# A nanobody against enterobactin synthase component D

A glutamate stands on a helix with a phenylalanine to either side, a negative charge in oily surroundings. It lies at the centre of our site on enterobactin synthase component D from Pseudoduganella namucuonensis.

The target: MDDSLASNIADTIIDQHERQLLAGPWRFSQGLSLVFSAKESFFKAAFPLVKRYFDFDGVRMVDIDYAAKRFSLRVAEPLAPELPRGRILTGSFQYDEKSVFTVLAQRPSLS

The starting nanobody: EVQLVESGGGVVQPGGSLRLSCVASRIIVSLHAWAWYRQTPGNQRDWLATIFTSGDIFYADSVKGRFTVSRDNAKNTVYLQMNSLRPEDTALYYCRDWPLKYWGQGTLVTVSS

Here is the predicted structure of the unmutated complex.
Amino acid sequence: MDDSLASNIADTIIDQHERQLLAGPWRFSQGLSLVFSAKESFFKAAFPLVKRYFDFDGVRMVDIDYAAKRFSLRVAEPLAPELPRGRILTGSFQYDEKSVFTVLAQRPSLS
Amino acid sequence: EVQLVESGGGVVQPGGSLRLSCVASRIIVSLHAWAWYRQTPGNQRDWLATIFTSGDIFYADSVKGRFTVSRDNAKNTVYLQMNSLRPEDTALYYCRDWPLKYWGQGTLVTVSS
């Protein structure tokens, strides 16, 4: 994702609080890619429990640890009994010059 | 300017098949997630299926087994193959990309005898 495109679409991916998280050491476009990839990872892991589409706004990034390459997401709306509003899920990320890769550390079905 | 153009709709008999296309301009299809939706008059748009950047695909229960999503990166196109069509599949069909959340104009599918 290039920087010009990222500027134009940021509000479709992140809210104001998430935007503040991206003020770290990365370029804004890389940070935006991290949030997008993390939300995609969450959707894939959560779908077997939810069994309906929910917008990626159903989850928010709440923490990024660049040194440990970890992130945290908070469930923003009740999606399933296992995924109540406010539940925190953590994951890890890797990256190269072109891409960011994410994976959740825990399956949503595990308590 | 990014544009999404759906096509391939038409009138088909129950049990028939149609293949819808979604052609995107100025974005690379393989770098986005893509979803298909449909809308009947007076109702909200219903989600049908999503193909993720990884190639993983998820379907709504109402269409699983009958509809298949695919993409052709060389043609920069996303497809919806619809088989075993039923009158309740009559709707305006849309593709949508993520993260940009653009909508096209839709393509009309009518399933009737």

Nothing here was measured: the structures, and all effects on binding, are a computational model's presumably reasonable guesses. Numbering is sequential along each chain rather than by an antibody scheme.

That glutamate is the target's E40. At the start, the nanobody's CDR2 lay against E40, F43 and K44, while CDR3 reached F36, F56 and the helix carrying I9, T12 and I13. Each variant was made from the running best and compared with it, and only improvements were carried forward.

## The E40 helix and its neighbouring loop

We began with T53S in CDR2, which left predicted affinity about the same. Serine kept threonine's backbone and side-chain hydrogen bonds to the target's E40 but no longer packed against it. Threonine's methyl group apparently added little.

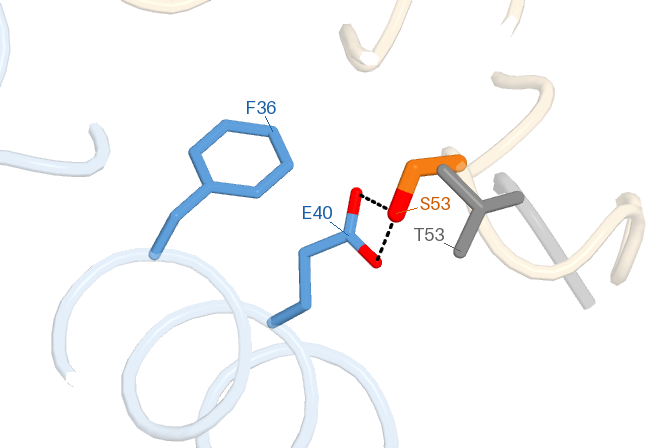
T53S beside the target's F36 and E40, with the old side chain gray, the new one orange and target residues blue. Throughout, dashed lines are the polar contacts of just the one model drawn; some don't hold up in repeat predictions, and the text doesn't count them.

D56F, further along CDR2, was predicted to impair binding. Aspartate had formed a salt bridge with the target's K44, and the variant could not be placed reliably. Removing the lysine's charged partner is a plausible cause.

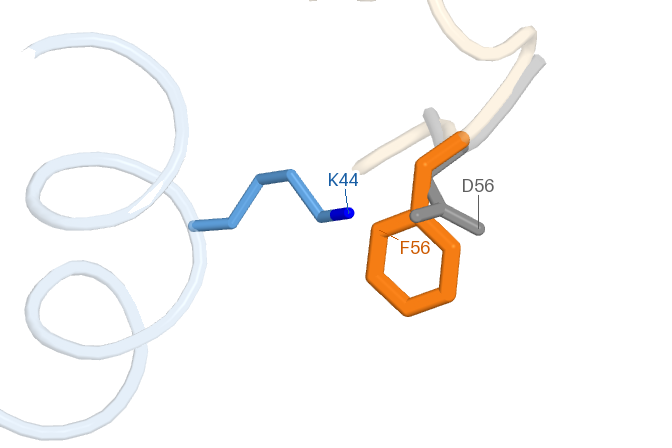
D56F with the target's K44.

With W98N in CDR3, predicted affinity hardly moved. Tryptophan had rested on the target's F36 and F56, whereas asparagine packed against and hydrogen-bonded to its Y53. The nanobody's T53 lost its hydrogen bonds to E40, while its T50 and F58 gained packing, so the changes may have balanced out.

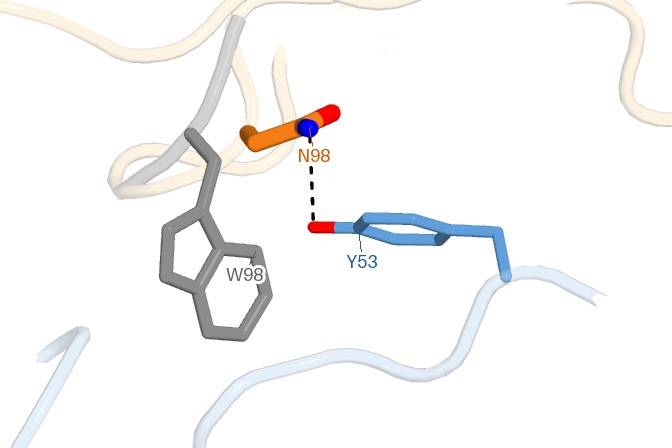
W98N with the target's Y53, the old binder superimposed on the new pose.

Predicted affinity fell with F52N. This CDR2 phenylalanine had lain against the target's E40, F43 and K44, and asparagine yielded no dependable model of the complex. A small polar amide probably covers that patch poorly.

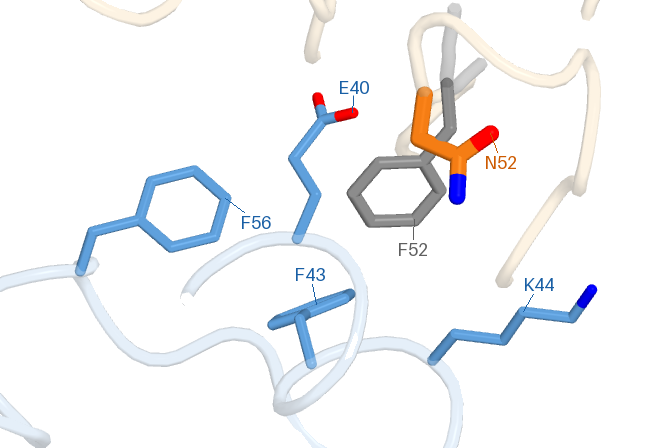
F52N among the target's E40, F43, K44 and F56.

W98R was also predicted to impair binding. The tryptophan's packing on the target's F36 and F56 gave way to an uncertain pose. Since asparagine had been tolerated, arginine's length or positive charge seems a likelier problem than the missing ring.

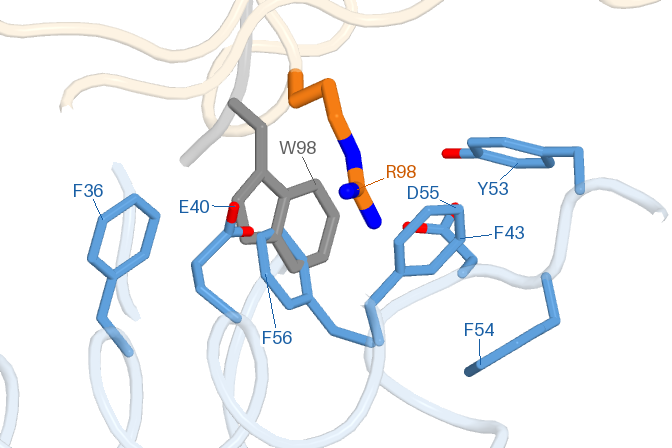
W98R amid target residues including F36, E40, Y53 and F56.

Combining T53I with P99E in CDR3 made no clear difference to predicted binding. Isoleucine kept the packing and backbone hydrogen bond to the target's E40 but lacked threonine's hydroxyl. Glutamate gave up proline's contacts with the target's I9, T12 and I13, lying instead on F36 and F56. Either mutation could have masked the other's effect.

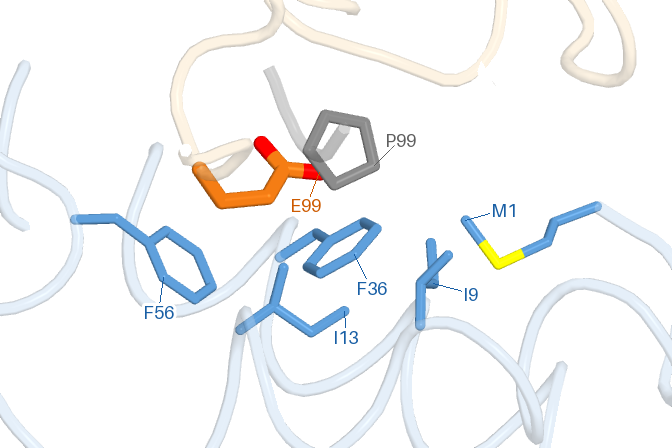
P99E with the target's M1, I9, I13, F36 and F56.

Predicted affinity held steady with F58M in CDR2. Phenylalanine had packed on the target's K44 and F47; methionine stayed on K44 and traded F47 for P48. A flexible hydrophobic chain seemed an adequate substitute for the ring.

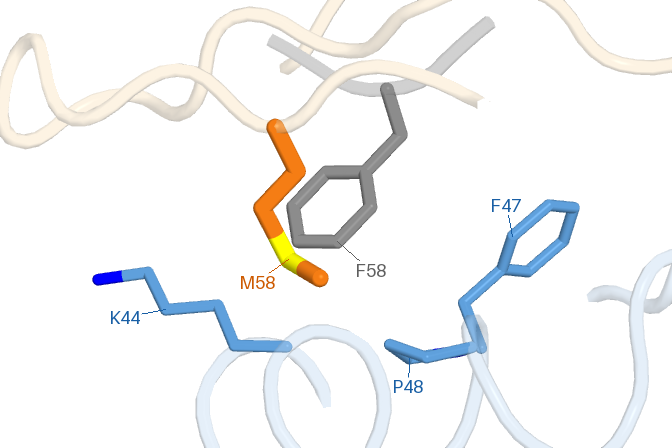
F58M beside the target's K44, F47 and P48.

W98F, too, was predicted to leave binding much as it was. The smaller ring kept contact with the target's F56 and exchanged F36 for Y53, suggesting that tryptophan's full bulk was dispensable.

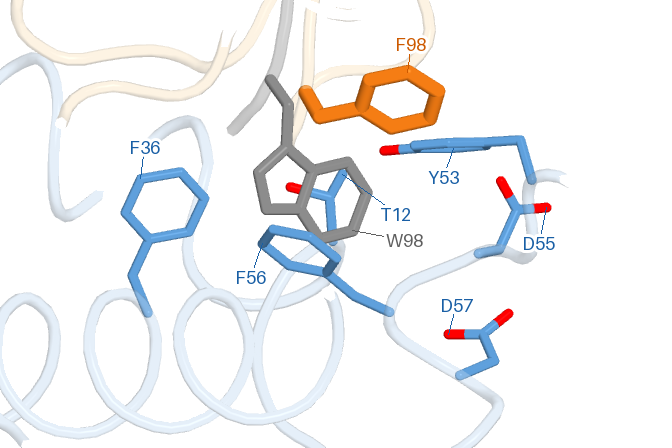
W98F with target residues including F36, Y53 and F56.

For F52Y, predicted affinity dropped. Where phenylalanine had fitted against the target's E40, F43 and K44, tyrosine left the nanobody's placement unresolved. The only addition was a hydroxyl, which may have been crowded or buried without a partner.

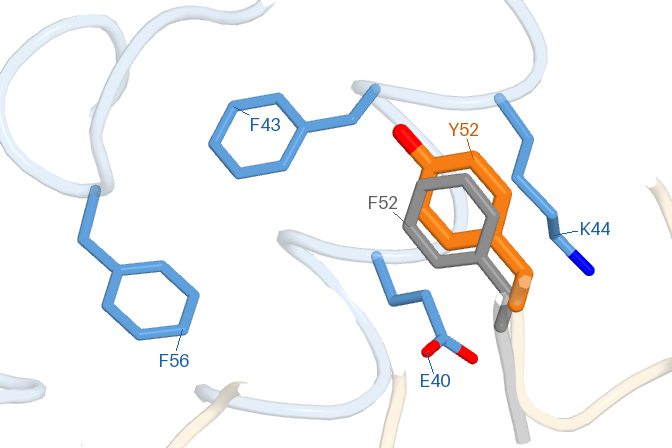
F52Y among the target's E40, F43, K44 and F56.

## CDR3, CDR1 and the target's N-terminal end

P99Q was predicted to improve binding, and became the running best. Proline had touched the target's I9, I13 and F36 and made a backbone hydrogen bond to T12; glutamine lay on F36 and F56. Meanwhile the nanobody's L100 reached I13, its W98 shifted from F36 to the target's Y53, and its framework Y37 hydrogen-bonded to that tyrosine.

Releasing proline's constraint may have let the loop settle. Glutamate had made the same contacts without a gain, but it was charged and came with T53I, so we cannot say which difference mattered.

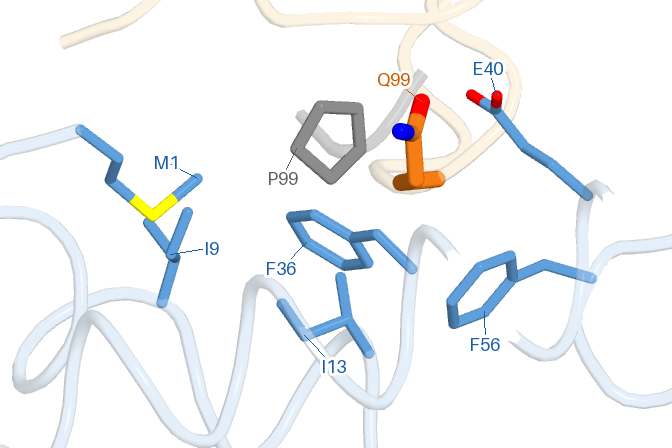
P99Q with target residues including I9, I13, F36 and F56.

Next came L31M in CDR1 with L100R in CDR3, and predicted affinity fell. Methionine packed on the target's M1, which leucine had only grazed. Arginine left the target's I9 and I13 and merely brushed D55, and the nanobody's Y37 lost its hydrogen bond. Abandoning the isoleucines looks costly, although the mutations were not tested separately.

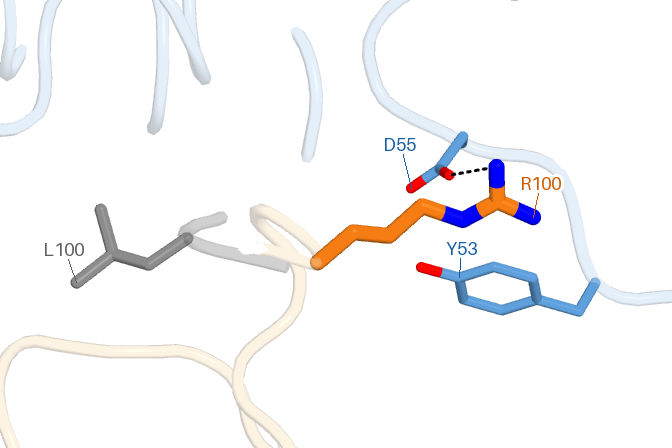
L100R with the target's Y53 and D55, the old binder overlaid on the new pose.

I28P in CDR1 together with F52L raised predicted affinity, and both were carried forward. Neither residue at position 28 touched the target consistently. Leucine at 52 kept the packing on the target's E40 and F43 but let go of K44. The framework's W47 gained the target's R52, while hydrogen bonds to its K44 and Y53 disappeared.

These contacts do not explain the gain, and neither mutation can claim it alone. Still, leucine was accommodated where asparagine and tyrosine had fared poorly, consistent with a preference for a nonpolar side chain.

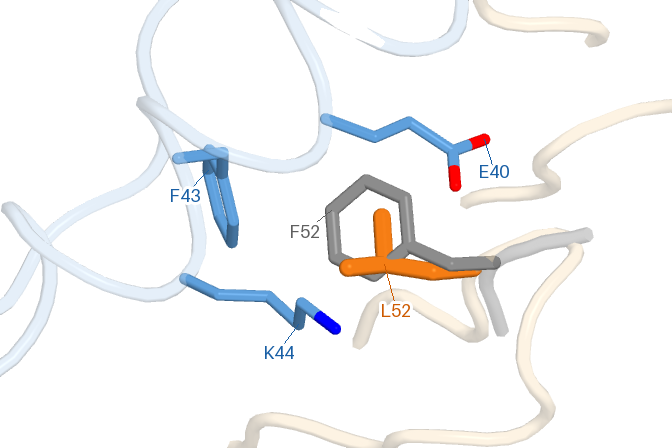
F52L against the target's E40, F43 and K44.

H32F in CDR1 was predicted to improve binding and joined the running best. Histidine had made no lasting contact, whereas phenylalanine packed on the target's I9 and F36. The nanobody's P28 and L31 also settled against the target's L5 and M1. The nonpolar ring probably suited this oily patch and drew CDR1 into the interface.

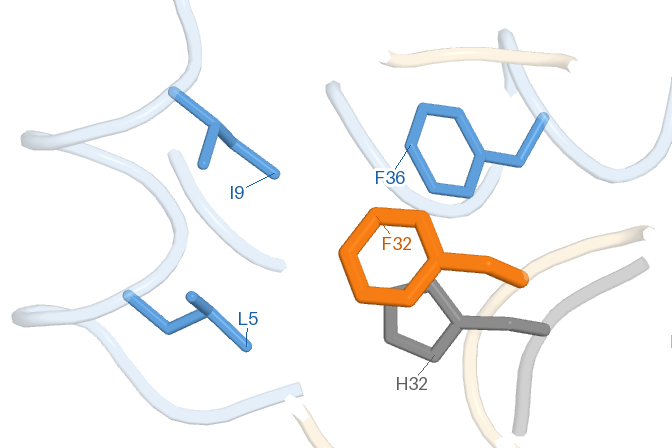
H32F with the target's L5, I9 and F36.

Predicted affinity fell sharply when D56W was paired with L100H. Tryptophan still packed on the target's K44 but could not form aspartate's salt bridge. Histidine hydrogen-bonded to the target's T12 but lost leucine's hold on I9, and CDR1 slipped off L5 and M1. Either mutation could be responsible, since each removed a chemically well-matched contact.

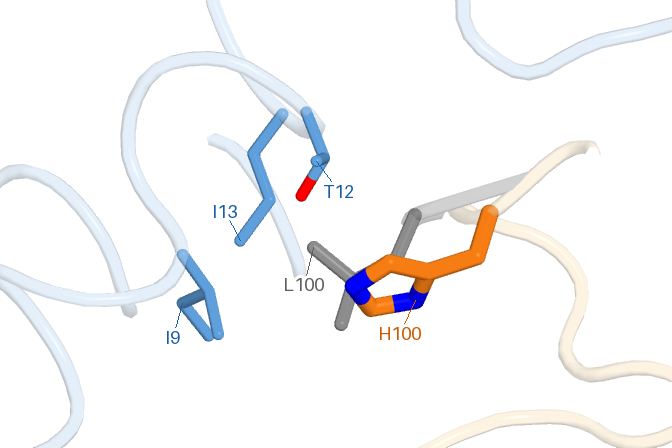
L100H beside the target's I9, T12 and I13.

S30A in CDR1 had no appreciable effect on predicted binding. Neither serine nor alanine made a persistent contact, so the hydroxyl presumably had no job at the interface.

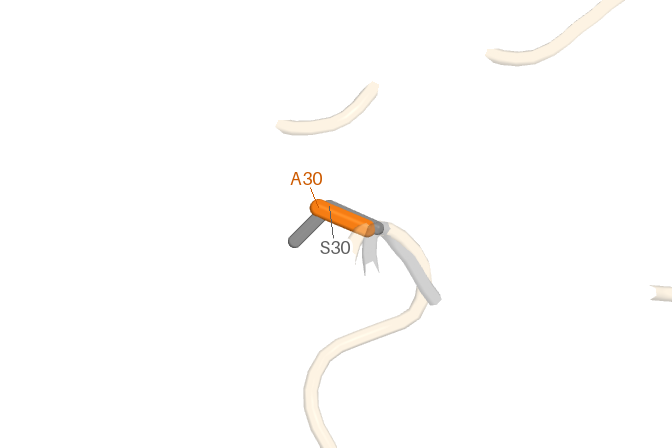
S30A, with no target residue near enough to be drawn.

With L31D next door, predicted affinity rose, giving a new running best. Aspartate packed on the target's M1 as leucine had, and the nanobody's F32 gained L5. However, its R96 lost a hydrogen bond to the target's Y53 and a salt bridge to D55. A slight resettling of CDR1 might have helped, but the contacts offer no clear explanation.

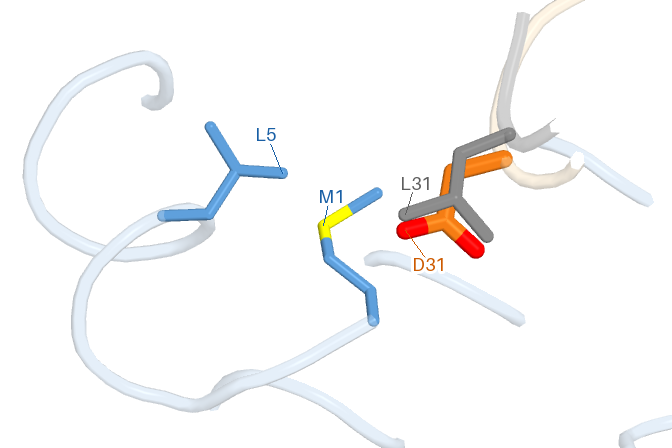
L31D with the target's M1 and L5.

L100F was predicted to impair binding severely. Leucine had fitted against the target's I9, T12 and I13; phenylalanine kept the isoleucines but lost T12. The nanobody's P28 and D31 came away from L5 and M1, although F32 reached M1. The rigid ring may have disturbed how this end of the target met CDR1, so hydrophobicity alone seemed insufficient.

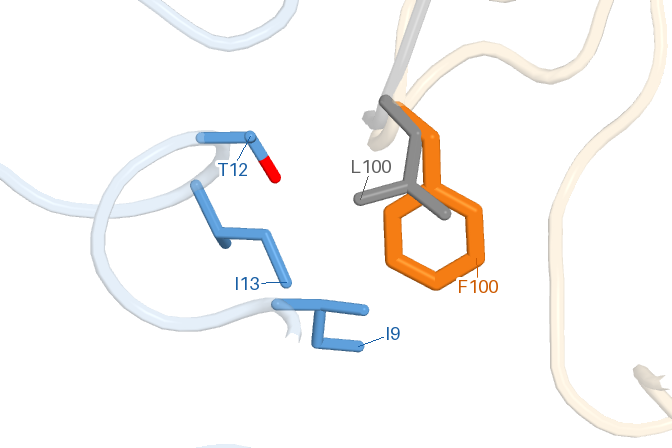
L100F against the target's I9, T12 and I13.

## The polar edge of CDR2

S54R left predicted affinity essentially unchanged. Serine had scarcely reached the target's E40, while arginine made a salt bridge and a backbone hydrogen bond to it, and hydrogen-bonded to S41. The nanobody's T53 stopped packing on E40. The new polar contacts may have done no more than repay the cost of shedding water and ordering a long side chain.

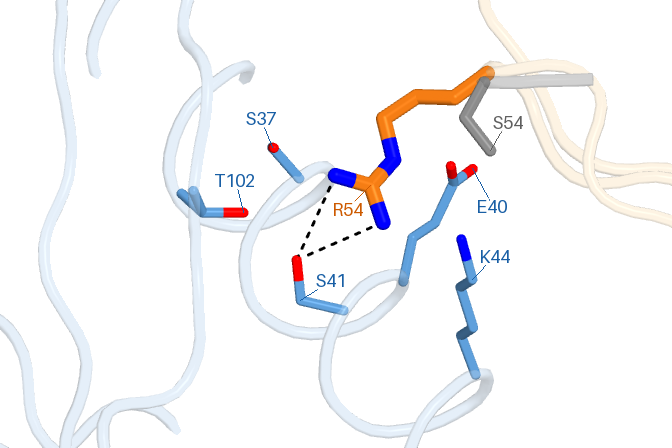
S54R with target residues including E40, S41 and K44.

## What this target wants

The overall best design carried I28P, L31D, H32F, F52L and P99Q. Its interface was modelled with confidence, and it was predicted to bind far better than the starting nanobody.

Its sequence: EVQLVESGGGVVQPGGSLRLSCVASRIPVSDFAWAWYRQTPGNQRDWLATILTSGDIFYADSVKGRFTVSRDNAKNTVYLQMNSLRPEDTALYYCRDWQLKYWGQGTLVTVSS

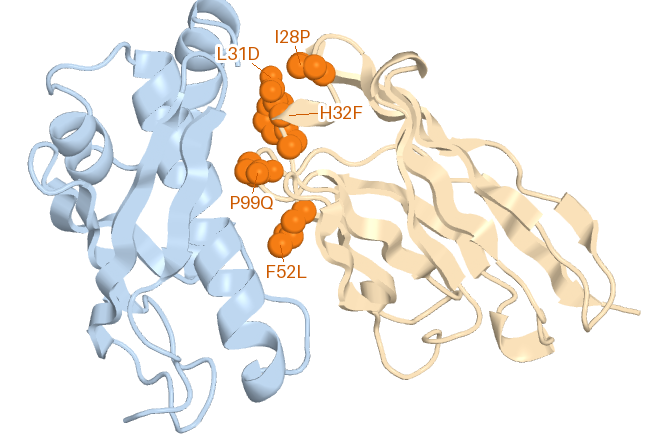
The final complex, with the target pale blue, the nanobody pale orange and the changed side chains as orange spheres.

The predictions favor hydrophobic cover for the target's L5, I9, T12, I13 and F36, supplied by phenylalanine at nanobody position 32 and leucine at 100. Glutamine was preferred to proline at 99, against the target's F36 and F56, and aspartate to leucine at 31, against M1.

Along the E40 helix, they favor phenylalanine or leucine at nanobody position 52 and aspartate at 56 to pair with the target's K44. A small hydroxyl-bearing residue at 53 can hydrogen-bond to E40, and phenylalanine or methionine serves at 58. The nanobody's Y37, W47 and W98 surround the target's Y53, though position 98 also accepted phenylalanine and asparagine.

The predictions argue against polar groups at nanobody position 52, aromatic replacements at 56 and arginine at 98. They also discourage replacing L100, most clearly with phenylalanine, and give no reason to add a salt bridge from position 54.